Mutations of a nanobody against a rosid glycosyl hydrolase family protein

The target is a glycosyl hydrolase family protein from rosid plants, and the sequence used may represent a single domain. Its binding site combines helical segments bearing acidic, amide and nonpolar side chains with neighboring loops. The binder is a 124-residue nanobody (VHH), and both chains are numbered sequentially, without an antibody numbering scheme. All structures are computed, and each change in binding is a model's assessment of the interface rather than a measurement.

Target sequence: MPILWKRTMLALLILSITPRKSDGELEQWCVADEQTPDDELQMALDWACGKGGADCSKIQVNQPCYLPNTVRDHASYAFNSYFQKFKHKGGSCYFKGAAIITELDPSHSSCQYEFHP

Starting nanobody: QVQLQESGGGLEQAGDSLRLSCAASGLTSSIVIAGWFRQAPGKEREFVAYINLDGGSTYYTNSVKGRFTISRDNAKNTVYLQMNSLKPEDTAVYYCARGTGVYNALTPEGYDYWGQGTQVTVSS

Modelled complex:
Amino acid sequence: MPILWKRTMLALLILSITPRKSDGELEQWCVADEQTPDDELQMALDWACGKGGADCSKIQVNQPCYLPNTVRDHASYAFNSYFQKFKHKGGSCYFKGAAIITELDPSHSSCQYEFHP
Amino acid sequence: QVQLQESGGGLEQAGDSLRLSCAASGLTSSIVIAGWFRQAPGKEREFVAYINLDGGSTYYTNSVKGRFTISRDNAKNTVYLQMNSLKPEDTAVYYCARGTGVYNALTPEGYDYWGQGTQVTVSS
């Protein structure tokens, strides 16, 4: 009884603490790391919107993601636009350490951050 | 039509200061960035600094950080470059520029309107 019940109790504990798996529905976004200086963010933003091939039209003047008008908020949007577009094609959320993955939807006010399953 | 005019260039000695001005006319509400570029003899035009005209955020190329300050007076449609601790390597024609985008601000391609340039010469 003692050895068998210990194994049974351990198996139940393992089952009860096993994280629930999301069936491919884990939502992740790529945003600017709060510790990245503005000059590094500007360089990464320019790459993402240029050679990186992100769609940056929504951070332009009078577009939904222009405000707040900071390089940090613009870079966060651009990093995520790149990440969502290319995450299944070899793209990543690296940006030379300027970006970080978040599971919290970073959308705000009129600015909807993209998510592509 | 947008017109930009630089002024304030001249001959200085190393360690001196100089303030450039860029007066603009014909601006539209779509123009949201202003920049300074420079071109030394035999070199390509290079980025120096930019300012976001709405939010006031600034960016500087590494070689001028701590020495140069970009600023604006939106009421006068004027942008300034305060250049302190000048070095012979700062010798160039300085150009001001205005643009409509918040990205590509570190390259000439991100700017739609340009001044004619002002010469800054720094002797040792």

Initially, the nanobody's CDR3 runs from Val102, against target Ile59, Tyr66 and His74, to Leu106, against target Gln42 and Met43. Between them, Tyr103 lies on a largely nonpolar patch, and the backbone of residues 104 to 106 hydrogen-bonds to target Asp46. CDR1, CDR2 and framework Lys65 supply further contacts.

1. Asp54Trp ranks far worse than the starting design. The CDR2 aspartate hydrogen-bonds to target Tyr66, whereas the mutant has no reliable binding pose. A bulky indole cannot accept that bond and may crowd the neighboring target loop.

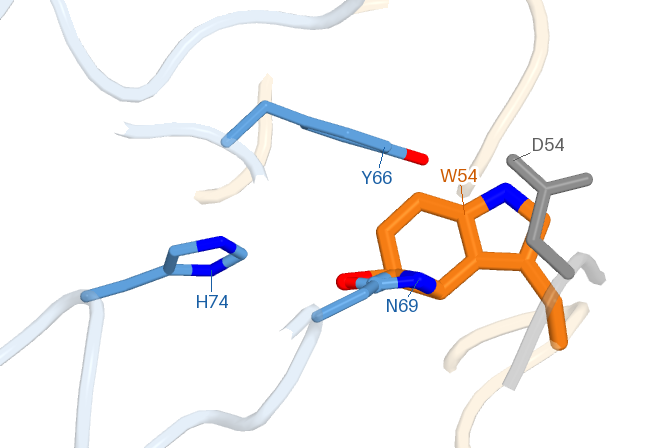
Asp54Trp near target Tyr66, Asn69 and His74, with the old side chain gray, the new one orange and target residues blue. In every panel, a dashed line is a polar contact in that particular model; the text follows the consensus of the predictions, so the two can differ.

2. With Asn104Phe + Ala105Phe, the modelled interface deteriorates sharply. Both original CDR3 residues bond to target Asp46 through their backbone, and the model cannot place the mutant confidently. Aromatic rings may keep the loop from approaching the helix, although neither mutation is tested alone.

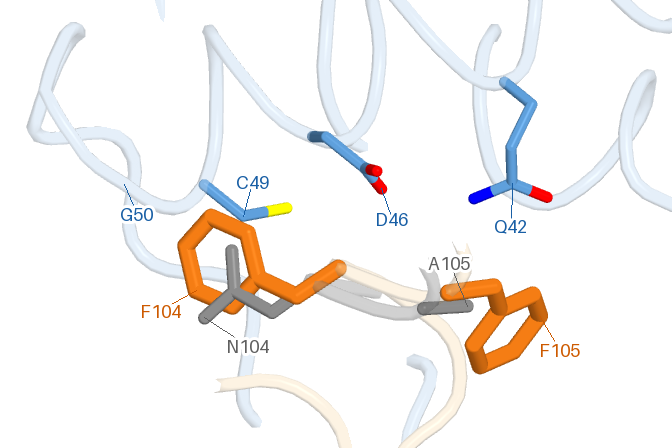
Asn104Phe + Ala105Phe beside target Gln42, Asp46, Cys49 and Gly50.

3. Ile33Arg + Gly101Leu raises predicted affinity greatly. Position 33 in CDR1 has no consistent target contact before or after, and position 101 in CDR3 only grazes target Gln60. Nearby, binder Thr100 gains a backbone hydrogen bond to Gln60, while Tyr103 loses its bond to Gln60 and its packing on target Ile59, and Asn52 releases target Asn69. These exchanges do not readily explain so large a gain, which may reflect a change in loop shape. Both mutations are carried forward.

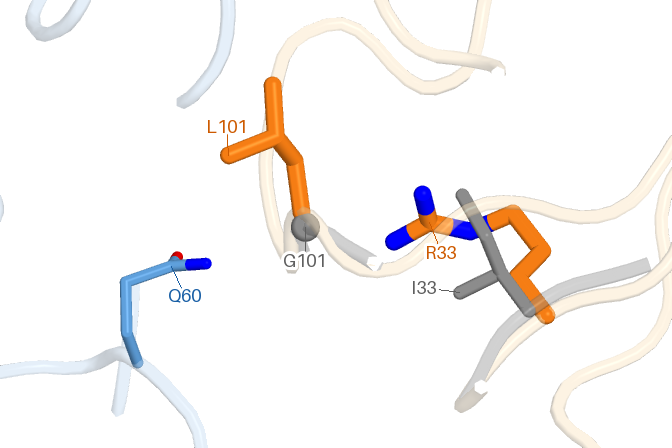
Gly101Leu + Ile33Arg, with target Gln60.

4. Val102Arg is strongly disfavored against this new best design. Valine packs on target Ile59, Gln60, Tyr66 and His74, with a backbone bond to Gln60. Arginine yields no dependable pose, plausibly because its charged group is poorly accommodated among these aliphatic and aromatic side chains.

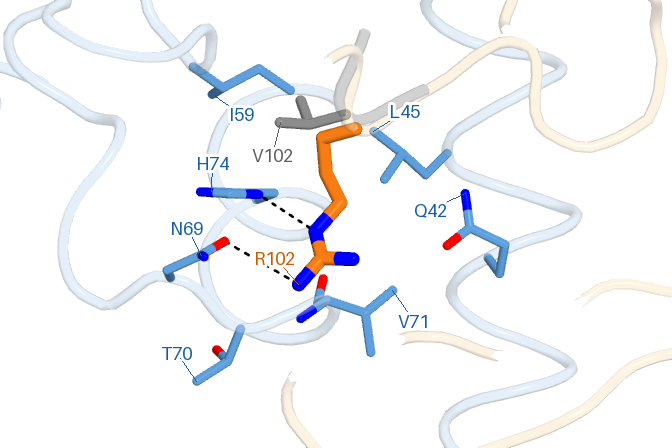
Val102Arg among target Gln42, Leu45, Ile59, Asn69 and His74.

5. Leu101Glu lowers predicted affinity. Glutamate, like leucine, only brushes target Gln60, and the backbone bond from binder Thr100 to Gln60 disappears. An added negative charge without a partner may be unwelcome near an already acidic target.

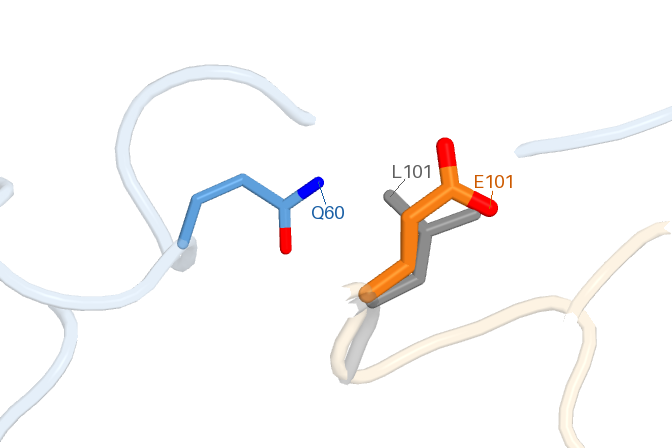
Leu101Glu next to target Gln60.

6. Tyr59Thr + Leu101Asn ranks worse than the best design so far. In CDR2, tyrosine covers target Asp39 and Gln42, but the shorter threonine reaches only Asp39. Asn101 forms a hydrogen bond to target Gln60 as binder Thr100 loses its own. The reduced packing is a possible cause, but the two effects are not separated.

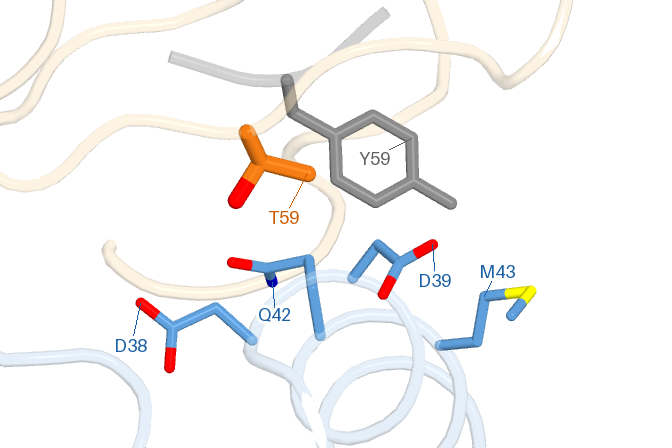
Tyr59Thr near target Asp38, Asp39, Gln42 and Met43.

7. Ala105Ser + Leu106Arg improves the modelled interface. Serine keeps alanine's packing on target Gln42 and backbone bond to Asp46, and adds a hydroxyl bond to that carboxylate. Arginine gives up leucine's contacts with Gln42 and Asp46 and lies on target Met43. Binder Arg33 and the Val102 backbone now bond to Gln42, while Tyr50 loses its bond there and Lys65 loses its salt bridge to target Asp39. A small donor and a positive charge both plausibly suit this acidic helix, and the pair is retained.

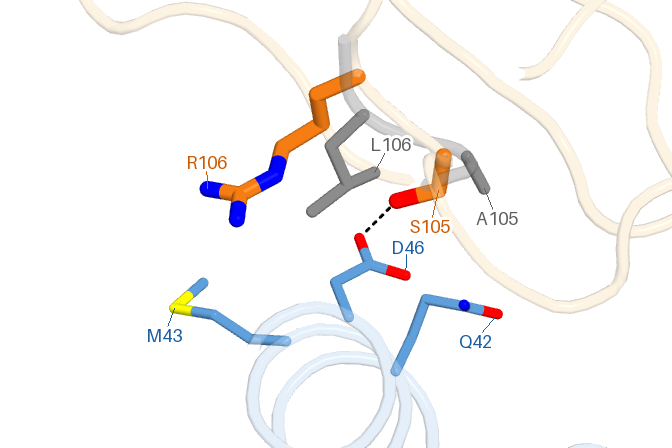
Leu106Arg + Ala105Ser against target Gln42, Met43 and Asp46.

8. With Thr100Ser + Ser105Gly, predicted affinity falls. Ser100 merely skims target Gln60 and Val61, without threonine's backbone bond, and Gly105 loses the packing on target Gln42 and the bonds to Asp46. Binder Val32 also stops packing on target Tyr66, and Arg33 no longer bonds to Gln42. Trimming both side chains may loosen CDR3.

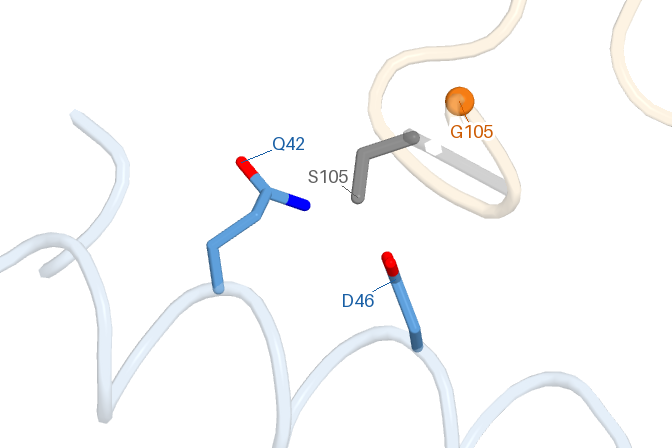
Ser105Gly beside target Gln42 and Asp46.

9. Leu101Ser leaves the ranking essentially unchanged and is not adopted. Serine hydrogen-bonds to target Gln60, which leucine only grazes, perhaps offsetting the loss of binder Thr100's backbone bond. Position 101 thus appears not to need a hydrophobic side chain.

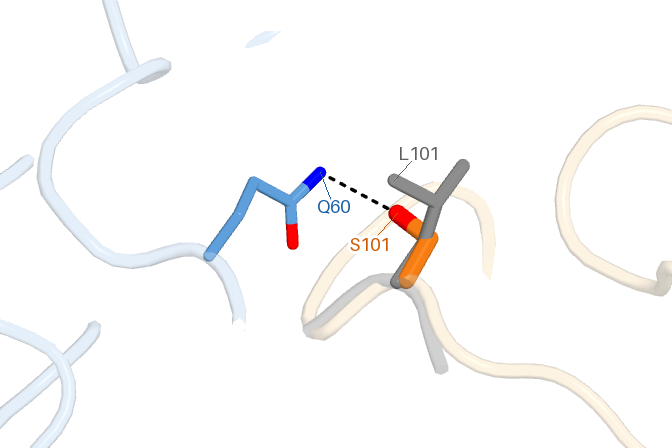
Leu101Ser with target Gln60.

10. Asn104Leu is favored by the calculation and joins the best design so far. The backbone bond to target Asp46 persists, and the only contact change is that binder Val32 ceases to pack on target Tyr66. The contacts do not account for the improvement, though leucine may be easier than an amide to shield from water beside the helix.

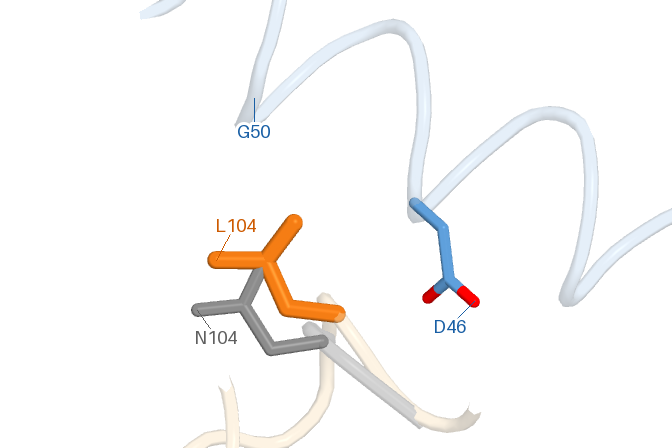
Asn104Leu near target Asp46 and Gly50.

11. For Arg33Leu + Tyr103Lys, the ranking drops steeply, and no convincing pose remains. Arg33 makes only slight contact with target Gln42 at this stage, whereas Tyr103 packs on target Leu45, Cys49 and Cys56. Replacing a ring with a charge on that nonpolar patch is the likelier cause, but an indirect role for Arg33 cannot be excluded.

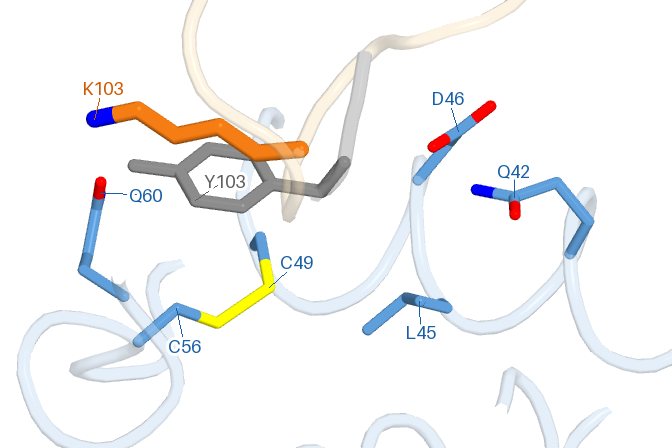
Tyr103Lys facing target Leu45, Cys49, Cys56 and their neighbors.

12. Ser105Phe + Arg106Lys makes the modelled interface deteriorate severely. Phenylalanine still packs on target Gln42 but loses serine's side-chain and backbone bonds to Asp46. Arginine bonds to the backbone of target Asp39 and packs on Met43, while lysine finds no lasting contact. Binder Asp54 regains its bond to target Tyr66, which apparently cannot compensate for this end of CDR3 coming loose.

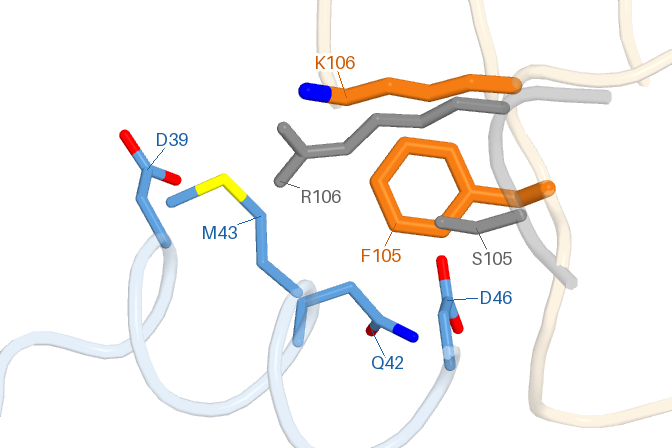
Ser105Phe + Arg106Lys along target Asp39, Gln42, Met43 and Asp46.

13. Val32Gly ranks worse. The CDR1 valine rests lightly against target Val61 and Tyr66, and glycine keeps no regular contact. Binder Thr100 also loses its backbone bond to target Gln60, suggesting that valine helps support CDR3.

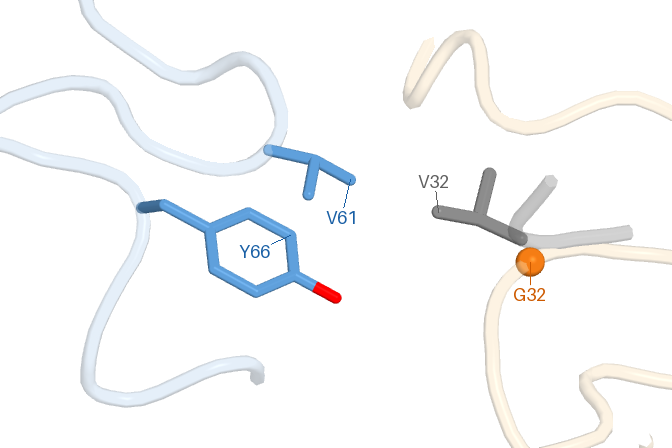
Val32Gly near target Val61 and Tyr66.

14. Thr100Arg + Ser105Arg causes a large fall in predicted affinity. The original residues bond to target Gln60 and Asp46, respectively, and the mutant cannot be positioned with confidence. Although arginine complements Asp46 in charge, it may be too long for position 105; the mutation at 100 could also be responsible.

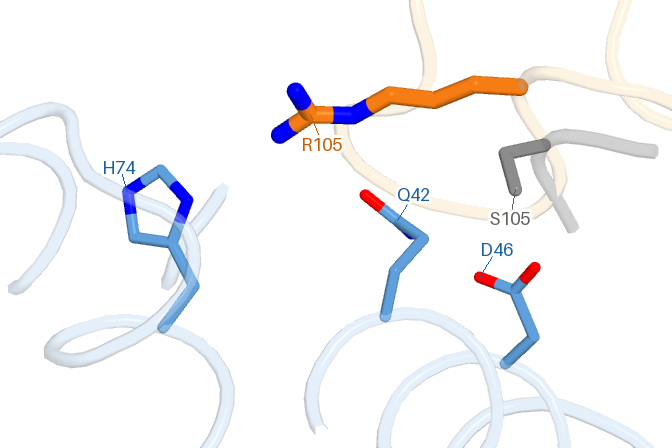
Ser105Arg with target Gln42, Asp46 and His74.

15. Val102Phe ranks about level with the best design so far and is not carried forward. The ring preserves valine's backbone bonds to target Gln42 and Gln60 and extends its packing from Ile59, Tyr66 and His74 to Gln60, Val61 and Asn69. Binder Tyr59 meanwhile loses its packing on target Asp39. There appears to be room for a larger nonpolar residue, but no net benefit.

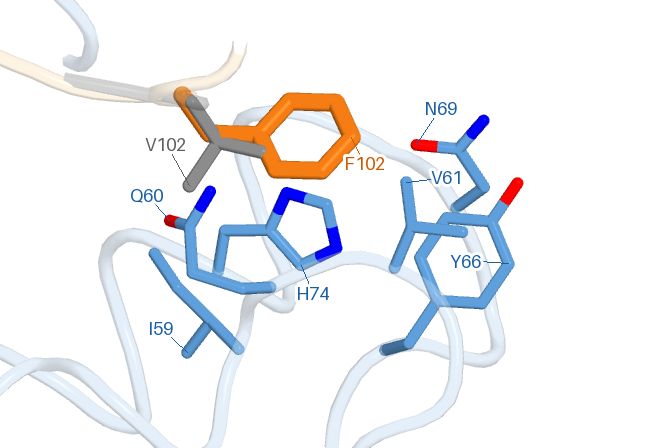
Val102Phe among target Ile59, Gln60, Val61, Tyr66, Asn69 and His74.

16. Arg106Lys alone is disfavored by the calculation. Lysine forms a salt bridge with target Asp39 but gives up arginine's bond to the Asp39 backbone and its packing on Met43, so charge alone seems insufficient. The penalty is smaller than in mutant 12, implying that Phe105 adds to the cost there.

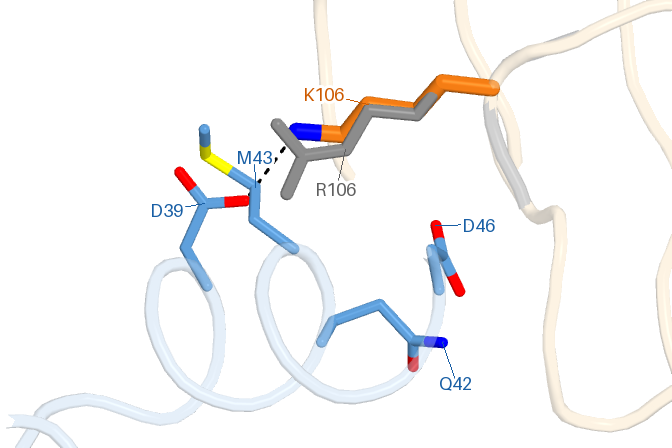
Arg106Lys beside target Asp39, Gln42, Met43 and Asp46.

17. Leu101Tyr + Ser105Tyr ranks much worse, with no trustworthy pose. Leucine has only marginal contact with target Gln60, whereas serine packs on Gln42 and bonds to Asp46. Crowding at 105 would fit the other bulky mutations there, though Tyr101 may contribute.

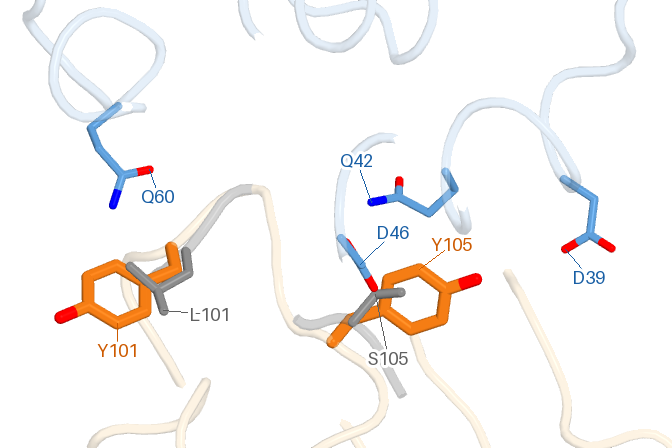
Ser105Tyr + Leu101Tyr, with target Asp39, Gln42, Asp46 and Gln60.

The best design overall is mutant 10, which carries Ile33Arg + Gly101Leu + Asn104Leu + Ala105Ser + Leu106Arg. It ranks far better than the starting nanobody, and its interface is predicted with confidence.

Final nanobody: QVQLQESGGGLEQAGDSLRLSCAASGLTSSIVRAGWFRQAPGKEREFVAYINLDGGSTYYTNSVKGRFTISRDNAKNTVYLQMNSLKPEDTAVYYCARGTLVYLSRTPEGYDYWGQGTQVTVSS

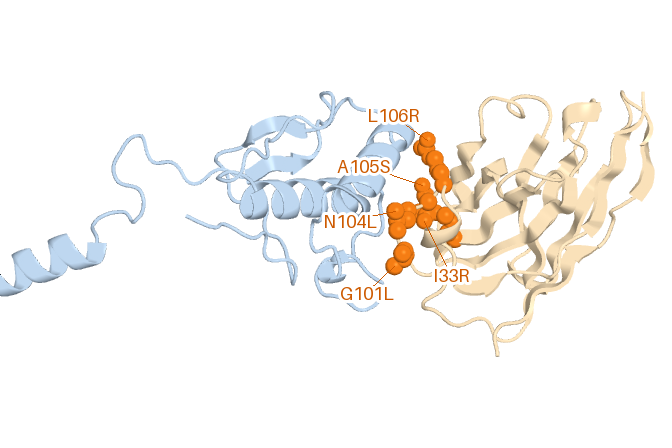
The final complex, with the target pale blue, the nanobody pale orange and side chains that differ from the start as orange spheres.

The predictions favor an interface carried mainly by CDR3. Its backbone bonds to target Gln60 from positions 100 and 102, to Gln42 from 102, and to Asp46 from 104 and 105. Valine or phenylalanine at 102 suits target Ile59, Tyr66 and His74, while Tyr103 covers Leu45, Cys49 and Cys56. Along the acidic helix, the model prefers leucine to asparagine at 104, a small hydrogen-bond donor such as serine at 105, and arginine at 106 to span target Asp39 and Met43. In support, it favors keeping Val32, the jointly introduced Arg33 and Leu101 (serine serves about equally at 101), Tyr59 against target Asp39, and Asp54, which finally bonds to target Asn69.

The predictions argue against tryptophan at 54, glycine at 32, glutamate at 101, arginine at 102 and lysine at 106. Lysine at 103 and bulky residues or glycine at 105 also appear best avoided, although that evidence comes from double mutants.